Designing an antibody against ribosomal protein uS10

The target is uS10, a protein of the small ribosomal subunit of Fusobacterium nucleatum subsp. nucleatum. The site spans a helix near its C-terminus, the loop and strand that follow, and parts of neighboring strands.

Target sequence: MASNKLRIYLKAYDHTLLDESAKRIAESAKKSGAIVAGPMPLPTKIRKYTVLRSVHVNKDSREQFEMRVHRRMIELVNSTDKAISSLTSVHLPAGVGIEIKQV

Starting antibody Fv: VH: QVQLQQSGPRLVRPSQTLSLTCAISGDSISLGKYPYSWIRQSPSRGLEWLGRTEGFGELWNKYAVSVESRITVNPDTSRNQFTLQLNSVTPEDTALYYCARTLGGQLLSFALGYWGQGTLVTVSS VL: QSALTQPASVSGSPGQSITISCTGTSSDIGFRFLIHWYQQHPDKAPKVLLYETNKRPSGVSSRFSGSKSGNTASLTISGLQAEDQADYHCQSLALNSEAVFGGGTKLTVL

The two are predicted to dock like this:
Amino acid sequence: MASNKLRIYLKAYDHTLLDESAKRIAESAKKSGAIVAGPMPLPTKIRKYTVLRSVHVNKDSREQFEMRVHRRMIELVNSTDKAISSLTSVHLPAGVGIEIKQV
Amino acid sequence: QVQLQQSGPRLVRPSQTLSLTCAISGDSISLGKYPYSWIRQSPSRGLEWLGRTEGFGELWNKYAVSVESRITVNPDTSRNQFTLQLNSVTPEDTALYYCARTLGGQLLSFALGYWGQGTLVTVSS
Amino acid sequence: QSALTQPASVSGSPGQSITISCTGTSSDIGFRFLIHWYQQHPDKAPKVLLYETNKRPSGVSSRFSGSKSGNTASLTISGLQAEDQADYHCQSLALNSEAVFGGGTKLTVL
């Protein structure tokens, strides 16, 4: 019974691409008979990177870069093998990351 | 035609960092269309998936729980390659290391269609 | 989380059909997801043999077929040939999206 509930996490730099992808996944899962909650937004994650500019010329210089990662979550209740199989046929564009967890 | 060519040292001392590089031809890691993975193989544990990158940065990486505290997989889009760094190695990290790319970009498939030649790394004093 | 279970070895004679199983639990591995099979000859990298349970990449013989029932996936090799002697590995996803391999099966052609 607990194995029929899955959370699908989506992330991307481009929030429009993310929302389109989340919608396609939710619609595919609904068509396959799963009960779908979401897509719902999750807090935007800010990632900072420190990069050495050059070891050859200027080894002590550093730069920091900031990227905003938008996130969405979709929850599937009563997910079946058919619903999961239908998700494998969904084609997502480059730049959308996905992770699945059982609740 | 996708080809993966591995390079890196074959002997690493305990507590040091294991570093391997996988150069990609026939595909561009910067397109972010296909995940790239590191896998290792030992007689005692068989094949072990270590982690993958999708070419954009750390948030697009996934690591096996068993190594997540010690592993980094870094894409290098300018050189069309990606690297494995495994910190604080022990003799138990001795294995044959492979890089691989998925066969396709389909959601949740992650079949590993293209493999590097393998690099045997020995962790010994 | 859970390992995929394969028999350690199987054997068969040329011309026979053999089946290699890959079993997992439904609660924490990707039998809700697709199963992939790899063939590995000695001193060579693994090679994808079947993907998504039963699909063959270009260049893989139709002698190799795959199926899945319940928590068990099967690789069937018909018309066994000497060059089929190799290790065979199954792979899927765990529910935390980690790739998970079976322990491998050594096929001996008698």

Every structure and binding outcome here is computed, and none comes from an experiment. Binder residues are marked VH or VL, and unmarked residues belong to the target. Numbering runs sequentially along each chain. Each candidate is made from the working design, the best so far, and compared with it.

The first candidate combines VH W60L, VH Q106K and VH L107I. The tryptophan lies against K11, A12, Y13, V69 and G95, the glutamine grazes T88, and the leucine meets I25, L87 and I98. Is predicted binding stronger or weaker? Slightly stronger. VH L60 rests on G95 and V96, VH K106 lies along T88 and S89, and VH I107 adds V90 and L92. Fuller packing by CDR-H3 may explain the gain, though no edit can be singled out. All three carry forward.

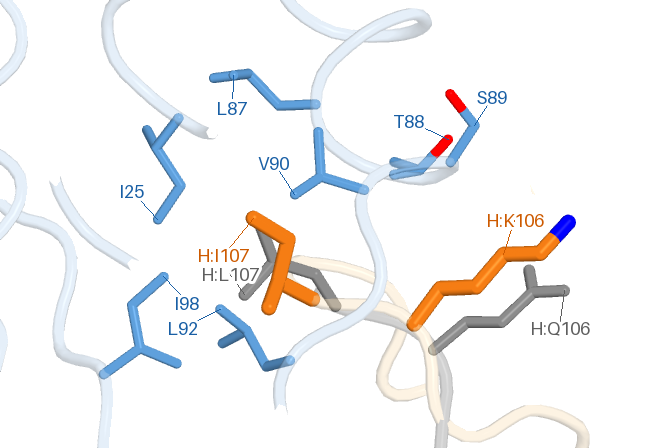
VH L107I and VH Q106K near target L87, T88, S89, V90 and L92, with old side chains gray, new ones orange and target residues blue. Each close-up shows one of several predicted models, with close polar atoms joined by dashes; the text goes by what most predictions agree on, which may be fewer bonds.

VH F56K replaces a CDR-H2 ring resting on A94 and G95. True or false: this boosts predicted affinity. False; it stays level. Lysine touches the same pair, suggesting that this contact needs no aromatic ring. The working design keeps phenylalanine.

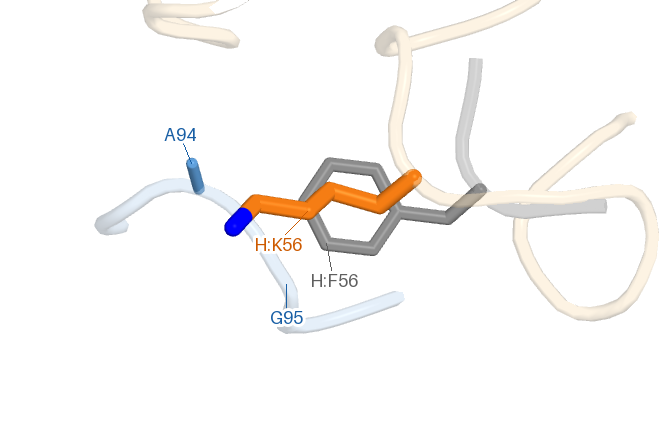
VH F56K beside target A94 and G95.

Next come VH E54M, VH K106T and VL F31Y. The glutamate brushes V96, the lysine contacts T88 and S89, and the phenylalanine meets L6. Would they help or hurt the modelled interaction? Neither, really, and they are dropped. The binder shifts and the new side chains touch little. CDR-H3 loses I25 and I100, perhaps offset by new CDR-H2 contacts with Y13.

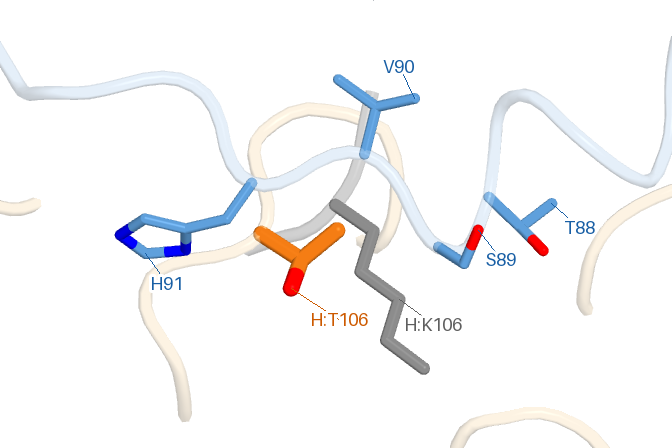
VH K106T near target T88, S89, V90 and H91.

VL R32Y replaces a CDR-L1 arginine that forms a salt bridge with D81. Does it compromise predicted binding? No, it matches the working design, which stays. Tyrosine leans on I84 in a shifted pose, so the salt bridge appears dispensable.

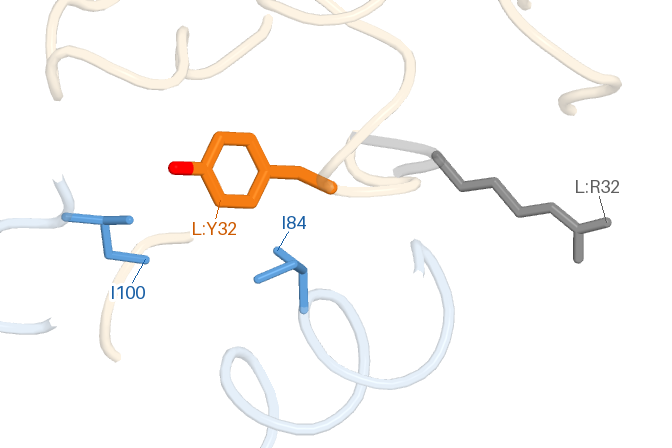
VL R32Y near target I84 and I100, with the old binder laid onto the new pose.

Consider VH I107L, VL R32T and VL S97Y. The isoleucine sits among I25, L87, V90, L92 and I98, the arginine pairs with D81, and the CDR-L3 serine touches E99 and hydrogen-bonds to the I100 backbone. How well is this candidate expected to bind? About as well as before, and it is set aside. Leucine reaches less of the hydrophobic patch and the salt bridge goes, while tyrosine packing against I98 and I100 may compensate.

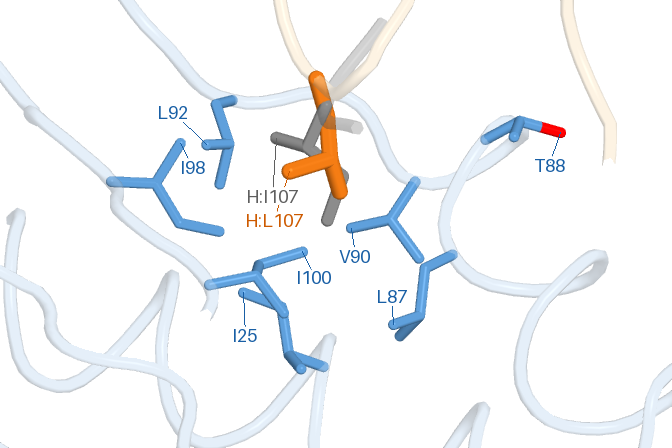
VH I107L among target I25, L87, V90, L92 and I98.

Another candidate joins VH I107L, at that same patch, with VH E54L and VL I29Y, whose old residues skim V96 and Q102 respectively. Will the modelled binder engage more strongly? No, about as strongly, so none is kept. The pose moves and VH L107 retains only I98. VL Y29 spreads over L6, I84 and Q102, possibly trading one hydrophobic contact surface for another.

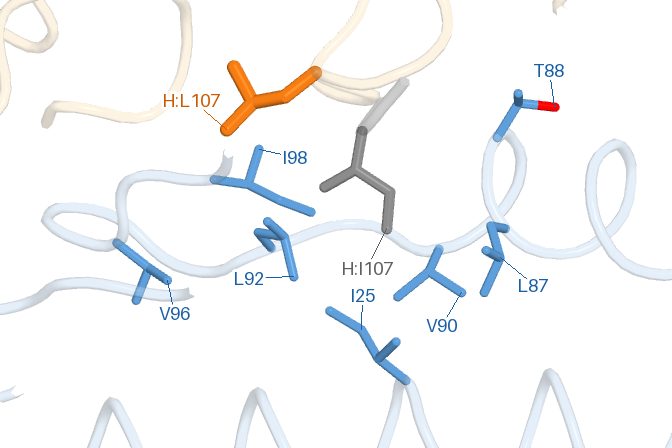
VH I107L with target L87, V90, L92, V96 and I98.

Now take VH L59F, VH L60Y, VL F31S and VL F33L. VH L59 contacts K11, A12, Y13 and V69, VH L60 covers G95 and V96, VL F31 meets L6, and VL F33 has no lasting partner. Is predicted binding stronger or weaker? Neither; it is about equal, and the working design stands. VH F59 preserves a backbone hydrogen bond to K11, and VH Y60 bonds to the backbones of Y13 and G95. The new VL residues make only glancing contact. Added hydrogen bonds may bring little when they replace bonds to water.

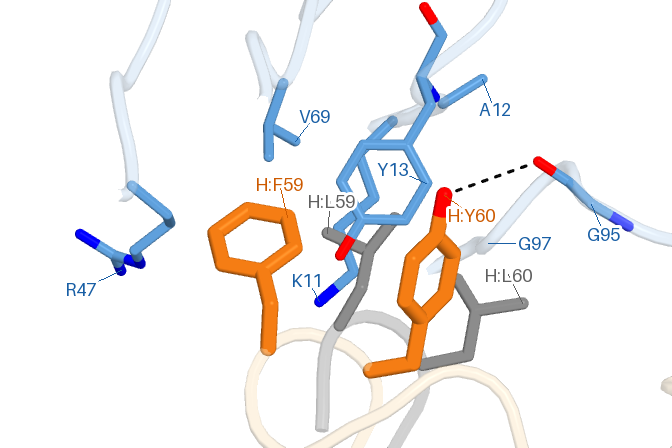
VH L59F and VH L60Y near target K11, Y13, V69, G95 and G97.

VH G32E, VH I107Y, VL D28Y and VL L34S come together. The CDR-H1 glycine grazes A94, the isoleucine occupies the hydrophobic patch, the aspartate has no regular contact, and the leucine rests on I84. True or false: predicted affinity rises. False; it falls sharply, and the edits are discarded. No reliable pose emerges, so contacts cannot explain the drop, though crowding by the larger VH side chains is conceivable.

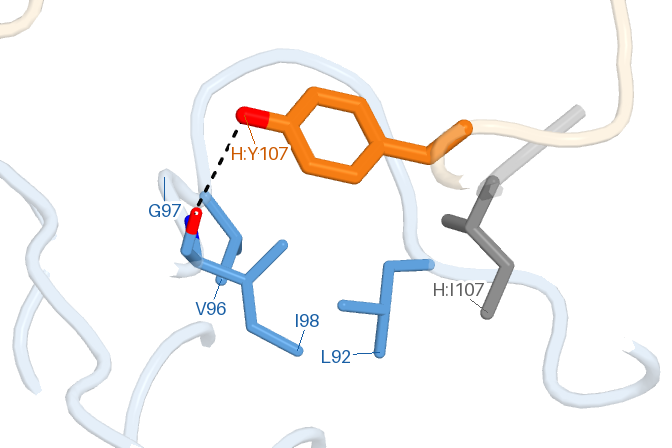
VH I107Y near target L92, V96, G97 and I98, with the old binder laid onto the new pose.

The next candidate carries VH P35L, VH G57N, VL R32G and VL L34K. Neither VH residue holds a target contact, while the arginine pairs with D81 and the leucine meets I84. Would these edits help or hurt the computed interaction? Help, and all four enter the working design. VH N57 reaches Y13, VL K34 hydrogen-bonds to S85, and the unedited VH E54 now touches A94 and bonds to the G95 backbone. Lysine plausibly suits the polar face of the helix, but the credit belongs to the set.

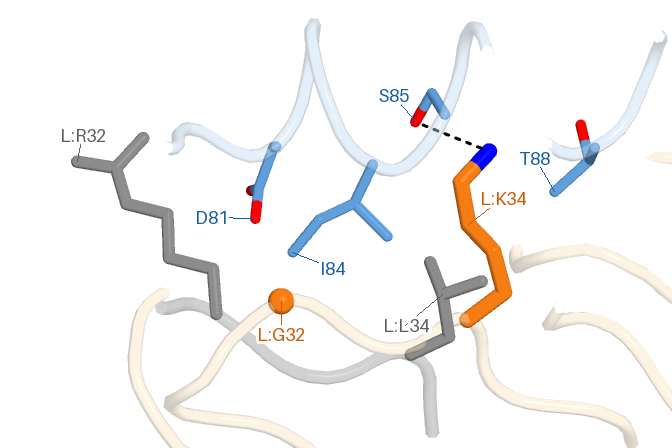
VL R32G and VL L34K beside target D81, I84, S85 and T88.

VH L31W, VH G32F and VH E54W all lie near A94. The leucine and glycine brush it, and the glutamate rests on it while bonding to G95. Do they compromise predicted binding? Yes, severely, and they are rejected. The binder cannot be placed with confidence. Three added rings may be more than the space beside this target loop allows.

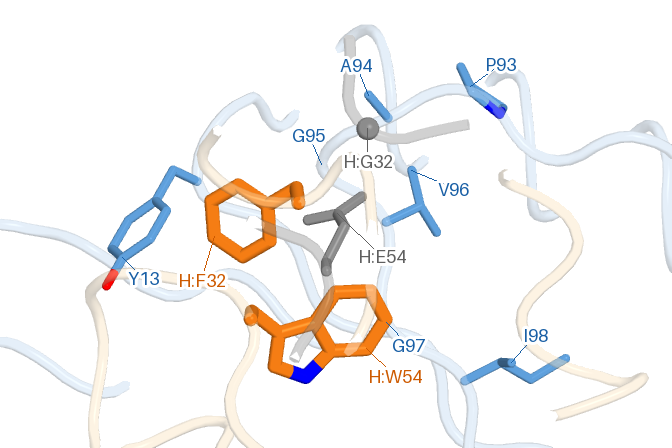
VH E54W and VH G32F near target P93, A94, G95 and V96.

VH N57I replaces the asparagine lying against Y13. How well is the binder expected to bind afterward? About as well as before, so asparagine stays. Isoleucine keeps Y13 and adds Y49, but neighboring VH F56 leaves A94 and G95, which may cancel the benefit.

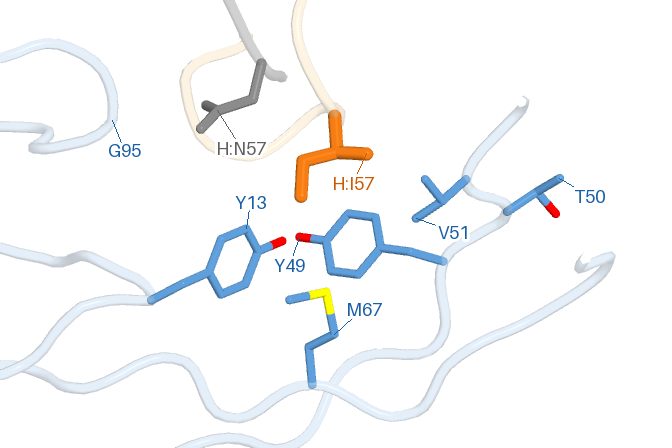
VH N57I beside target Y13 and Y49.

Take VH E54I, VH K106Y and VL G32R. The glutamate holds A94 and G95, the lysine now touches L92 and bonds to the P93 backbone, and the glycine skims D81 and I84. Will the modelled binder engage more strongly? No, far less strongly, and nothing carries forward. Lost hydrogen bonds to the loop could contribute, but without a trustworthy pose the cause remains open.

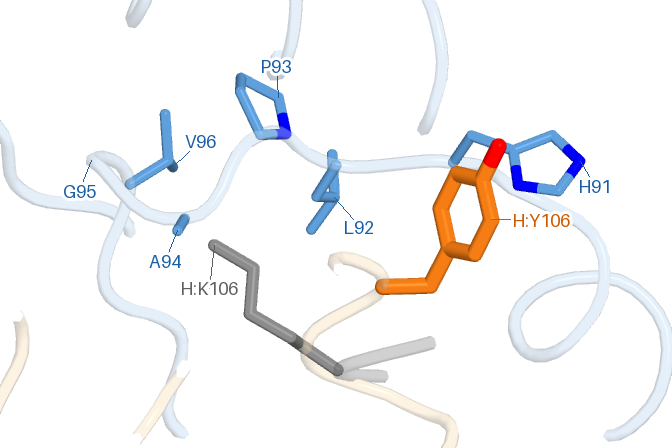
VH K106Y near target H91, L92, P93 and A94.

VH G32W alone replaces the glycine that grazes A94. Is predicted binding stronger or weaker? Weaker, so glycine remains. Tryptophan reaches P93, but VH E54 and VH F56 lose A94, and VH E54 now bonds to G95 through its backbone instead of its side chain. Bulk here probably disturbs the fit against the loop, consistent with both earlier candidates that enlarge this residue.

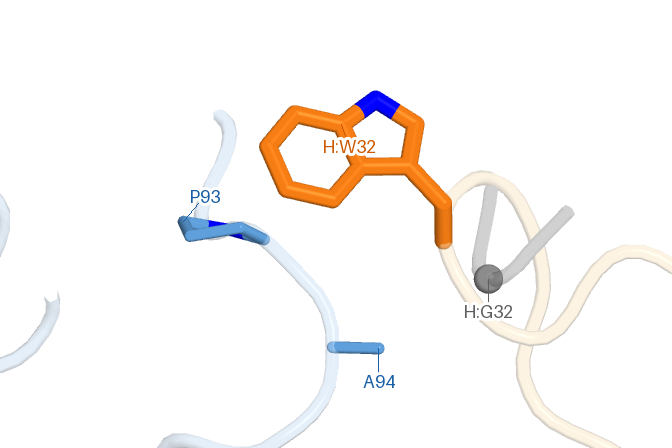
VH G32W beside target P93 and A94, with the old binder laid onto the new pose.

Next are VH E54F, VH E58D and VL S97R. VH E54 contacts A94 and G95, VH E58 bonds to Y13 and pairs with R47, and the serine lightly touches E99 and I100. True or false: these boost predicted affinity. False; it holds level, and they are left out. Aspartate preserves both polar interactions, phenylalanine keeps A94 without the G95 bond, and arginine bonds to the I98 backbone. The bond to G95 thus seems replaceable.

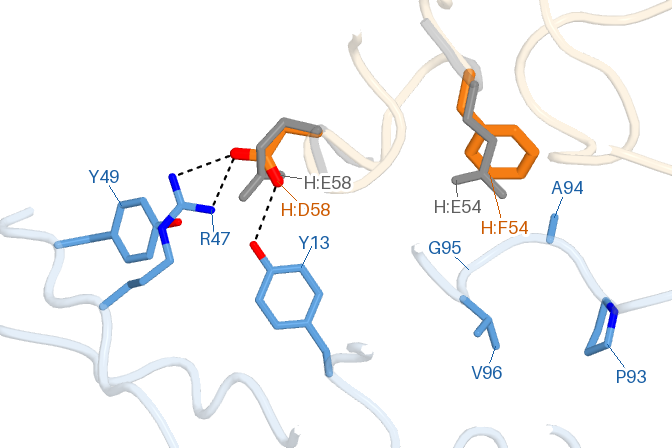
VH E58D and VH E54F near target Y13, R47, A94 and G95.

VL G32Y puts a ring where glycine skims D81 and I84. Would it help or hurt the modelled interaction? Neither, really, and glycine stays. Tyrosine covers L6, I84 and Q102 while VL F31 loses L6, so the neighboring rings may compete for one surface.

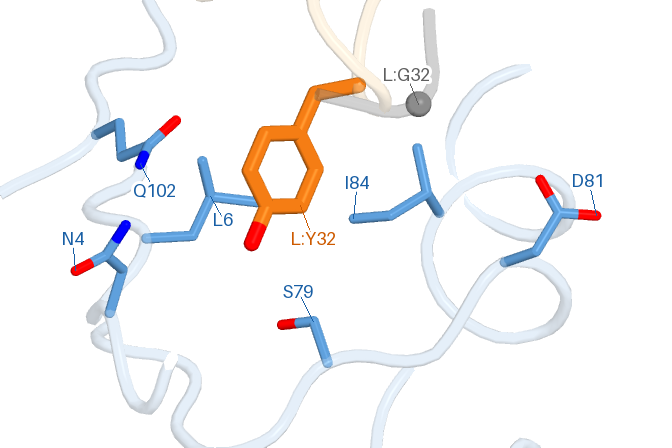
VL G32Y among target L6, D81, I84 and Q102.

VL A99I changes a CDR-L3 alanine with no persistent target contact. Does it compromise predicted binding? No, it matches the working design, which is retained. Isoleucine finds no partner either, the likely reason it matters so little.

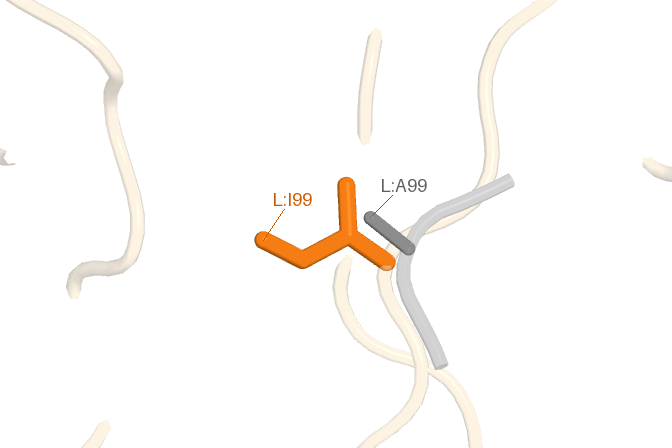
VL A99I, with no target residue close enough to be drawn.

VL F31S replaces the CDR-L1 ring lying on L6 and I84. How well is this candidate expected to bind? Better than before, and it becomes the working design. Serine only brushes T80, D81 and I84, while VL L95 takes up contact with L6. The smaller residue may let the VL loops settle against the target. The same edit brings no net gain in the earlier four-edit candidate, so its value seems to depend on the surrounding sequence.

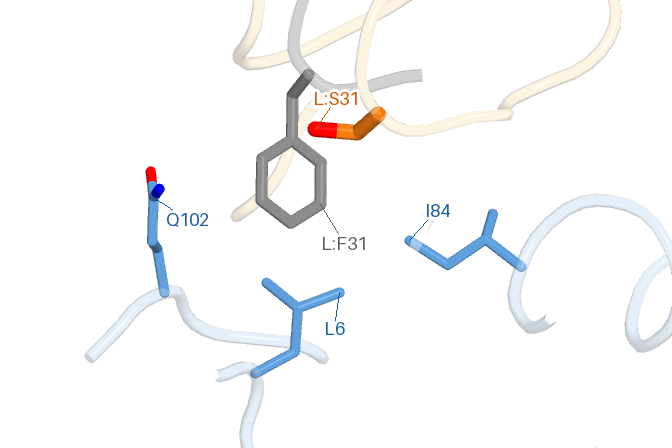
VL F31S near target L6, I84 and Q102.

Consider VH E54L, VH G105Q, VH K106Y and VL S97H. The glutamate holds A94 and G95, the glycine grazes H91, the lysine lies on T88 and H91, and the serine bonds to the I100 backbone. Will the modelled binder engage more strongly? No, much less strongly, and the set is dropped. Tyrosine bonds to H91 and histidine keeps the I100 bond, but the binder shifts. VH N57 loses Y13, and VH L59 loses V69 and its bond to K11. This loosening of CDR-H2 probably outweighs the local gains.

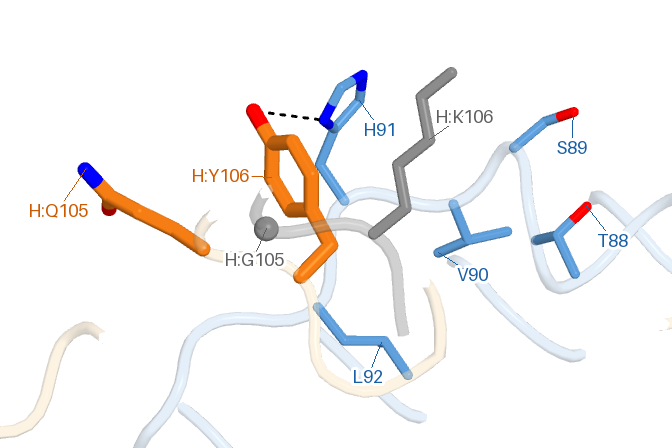
VH K106Y and VH G105Q near target T88, H91 and L92.

VH G105P replaces the CDR-H3 glycine that just reaches H91. Is predicted binding stronger or weaker? Neither; it is about equal, and the edit is not adopted. Proline rests against H91, suggesting that the loop tolerates a stiffer residue without profiting from it.

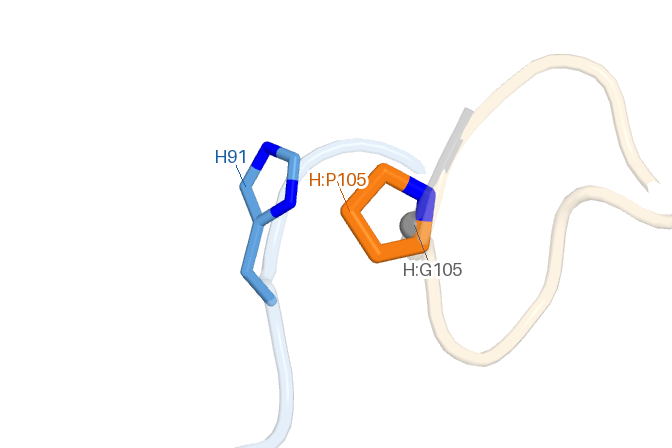
VH G105P beside target H91.

The best design overall carries VH P35L, VH G57N, VH W60L, VH Q106K, VH L107I, VL F31S, VL R32G and VL L34K. It is predicted to bind far better than the start, with moderate confidence in the modelled interface.

Final sequence: VH: QVQLQQSGPRLVRPSQTLSLTCAISGDSISLGKYLYSWIRQSPSRGLEWLGRTEGFNELLNKYAVSVESRITVNPDTSRNQFTLQLNSVTPEDTALYYCARTLGGKILSFALGYWGQGTLVTVSS VL: QSALTQPASVSGSPGQSITISCTGTSSDIGSGFKIHWYQQHPDKAPKVLLYETNKRPSGVSSRFSGSKSGNTASLTISGLQAEDQADYHCQSLALNSEAVFGGGTKLTVL

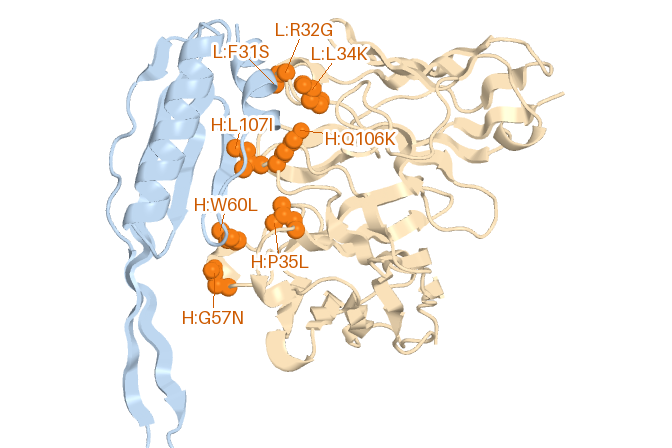
The whole final complex, with the target pale blue, the binder pale orange and side chains that differ from the start as orange spheres.

Against this target, the predictions favor aliphatic residues at the center of the interface, with VH I107 on H91 and L92 and its backbone bonded to V90, and VH L108 on L87, T88 and I100. Beside them, flexible VH K106 lies along T88 and H91. On one flank, they favor hydrophobic VH L59 against K11 through Y13 and V69, compact VH L60 over G95 through G97, and a side chain at VH 57 that reaches Y13. VH K62 supplies a positive charge for E99, and VH E54 bonds to G95, though some replacements there are tolerated. On the other flank, they favor small VL S31, polar VL K34 against S85 and T88, hydrophobic VL F33 and VL L95 near I84 and L6, and a hydrogen bond from VL S97 to the I100 backbone.

The predictions argue most clearly against enlarging VH G32. Tyrosine at VH 106 or VH 107 also deserves caution, although each appears only alongside other edits. Extra aromatic contacts tend to bring no predicted gain when they displace contacts the binder already makes.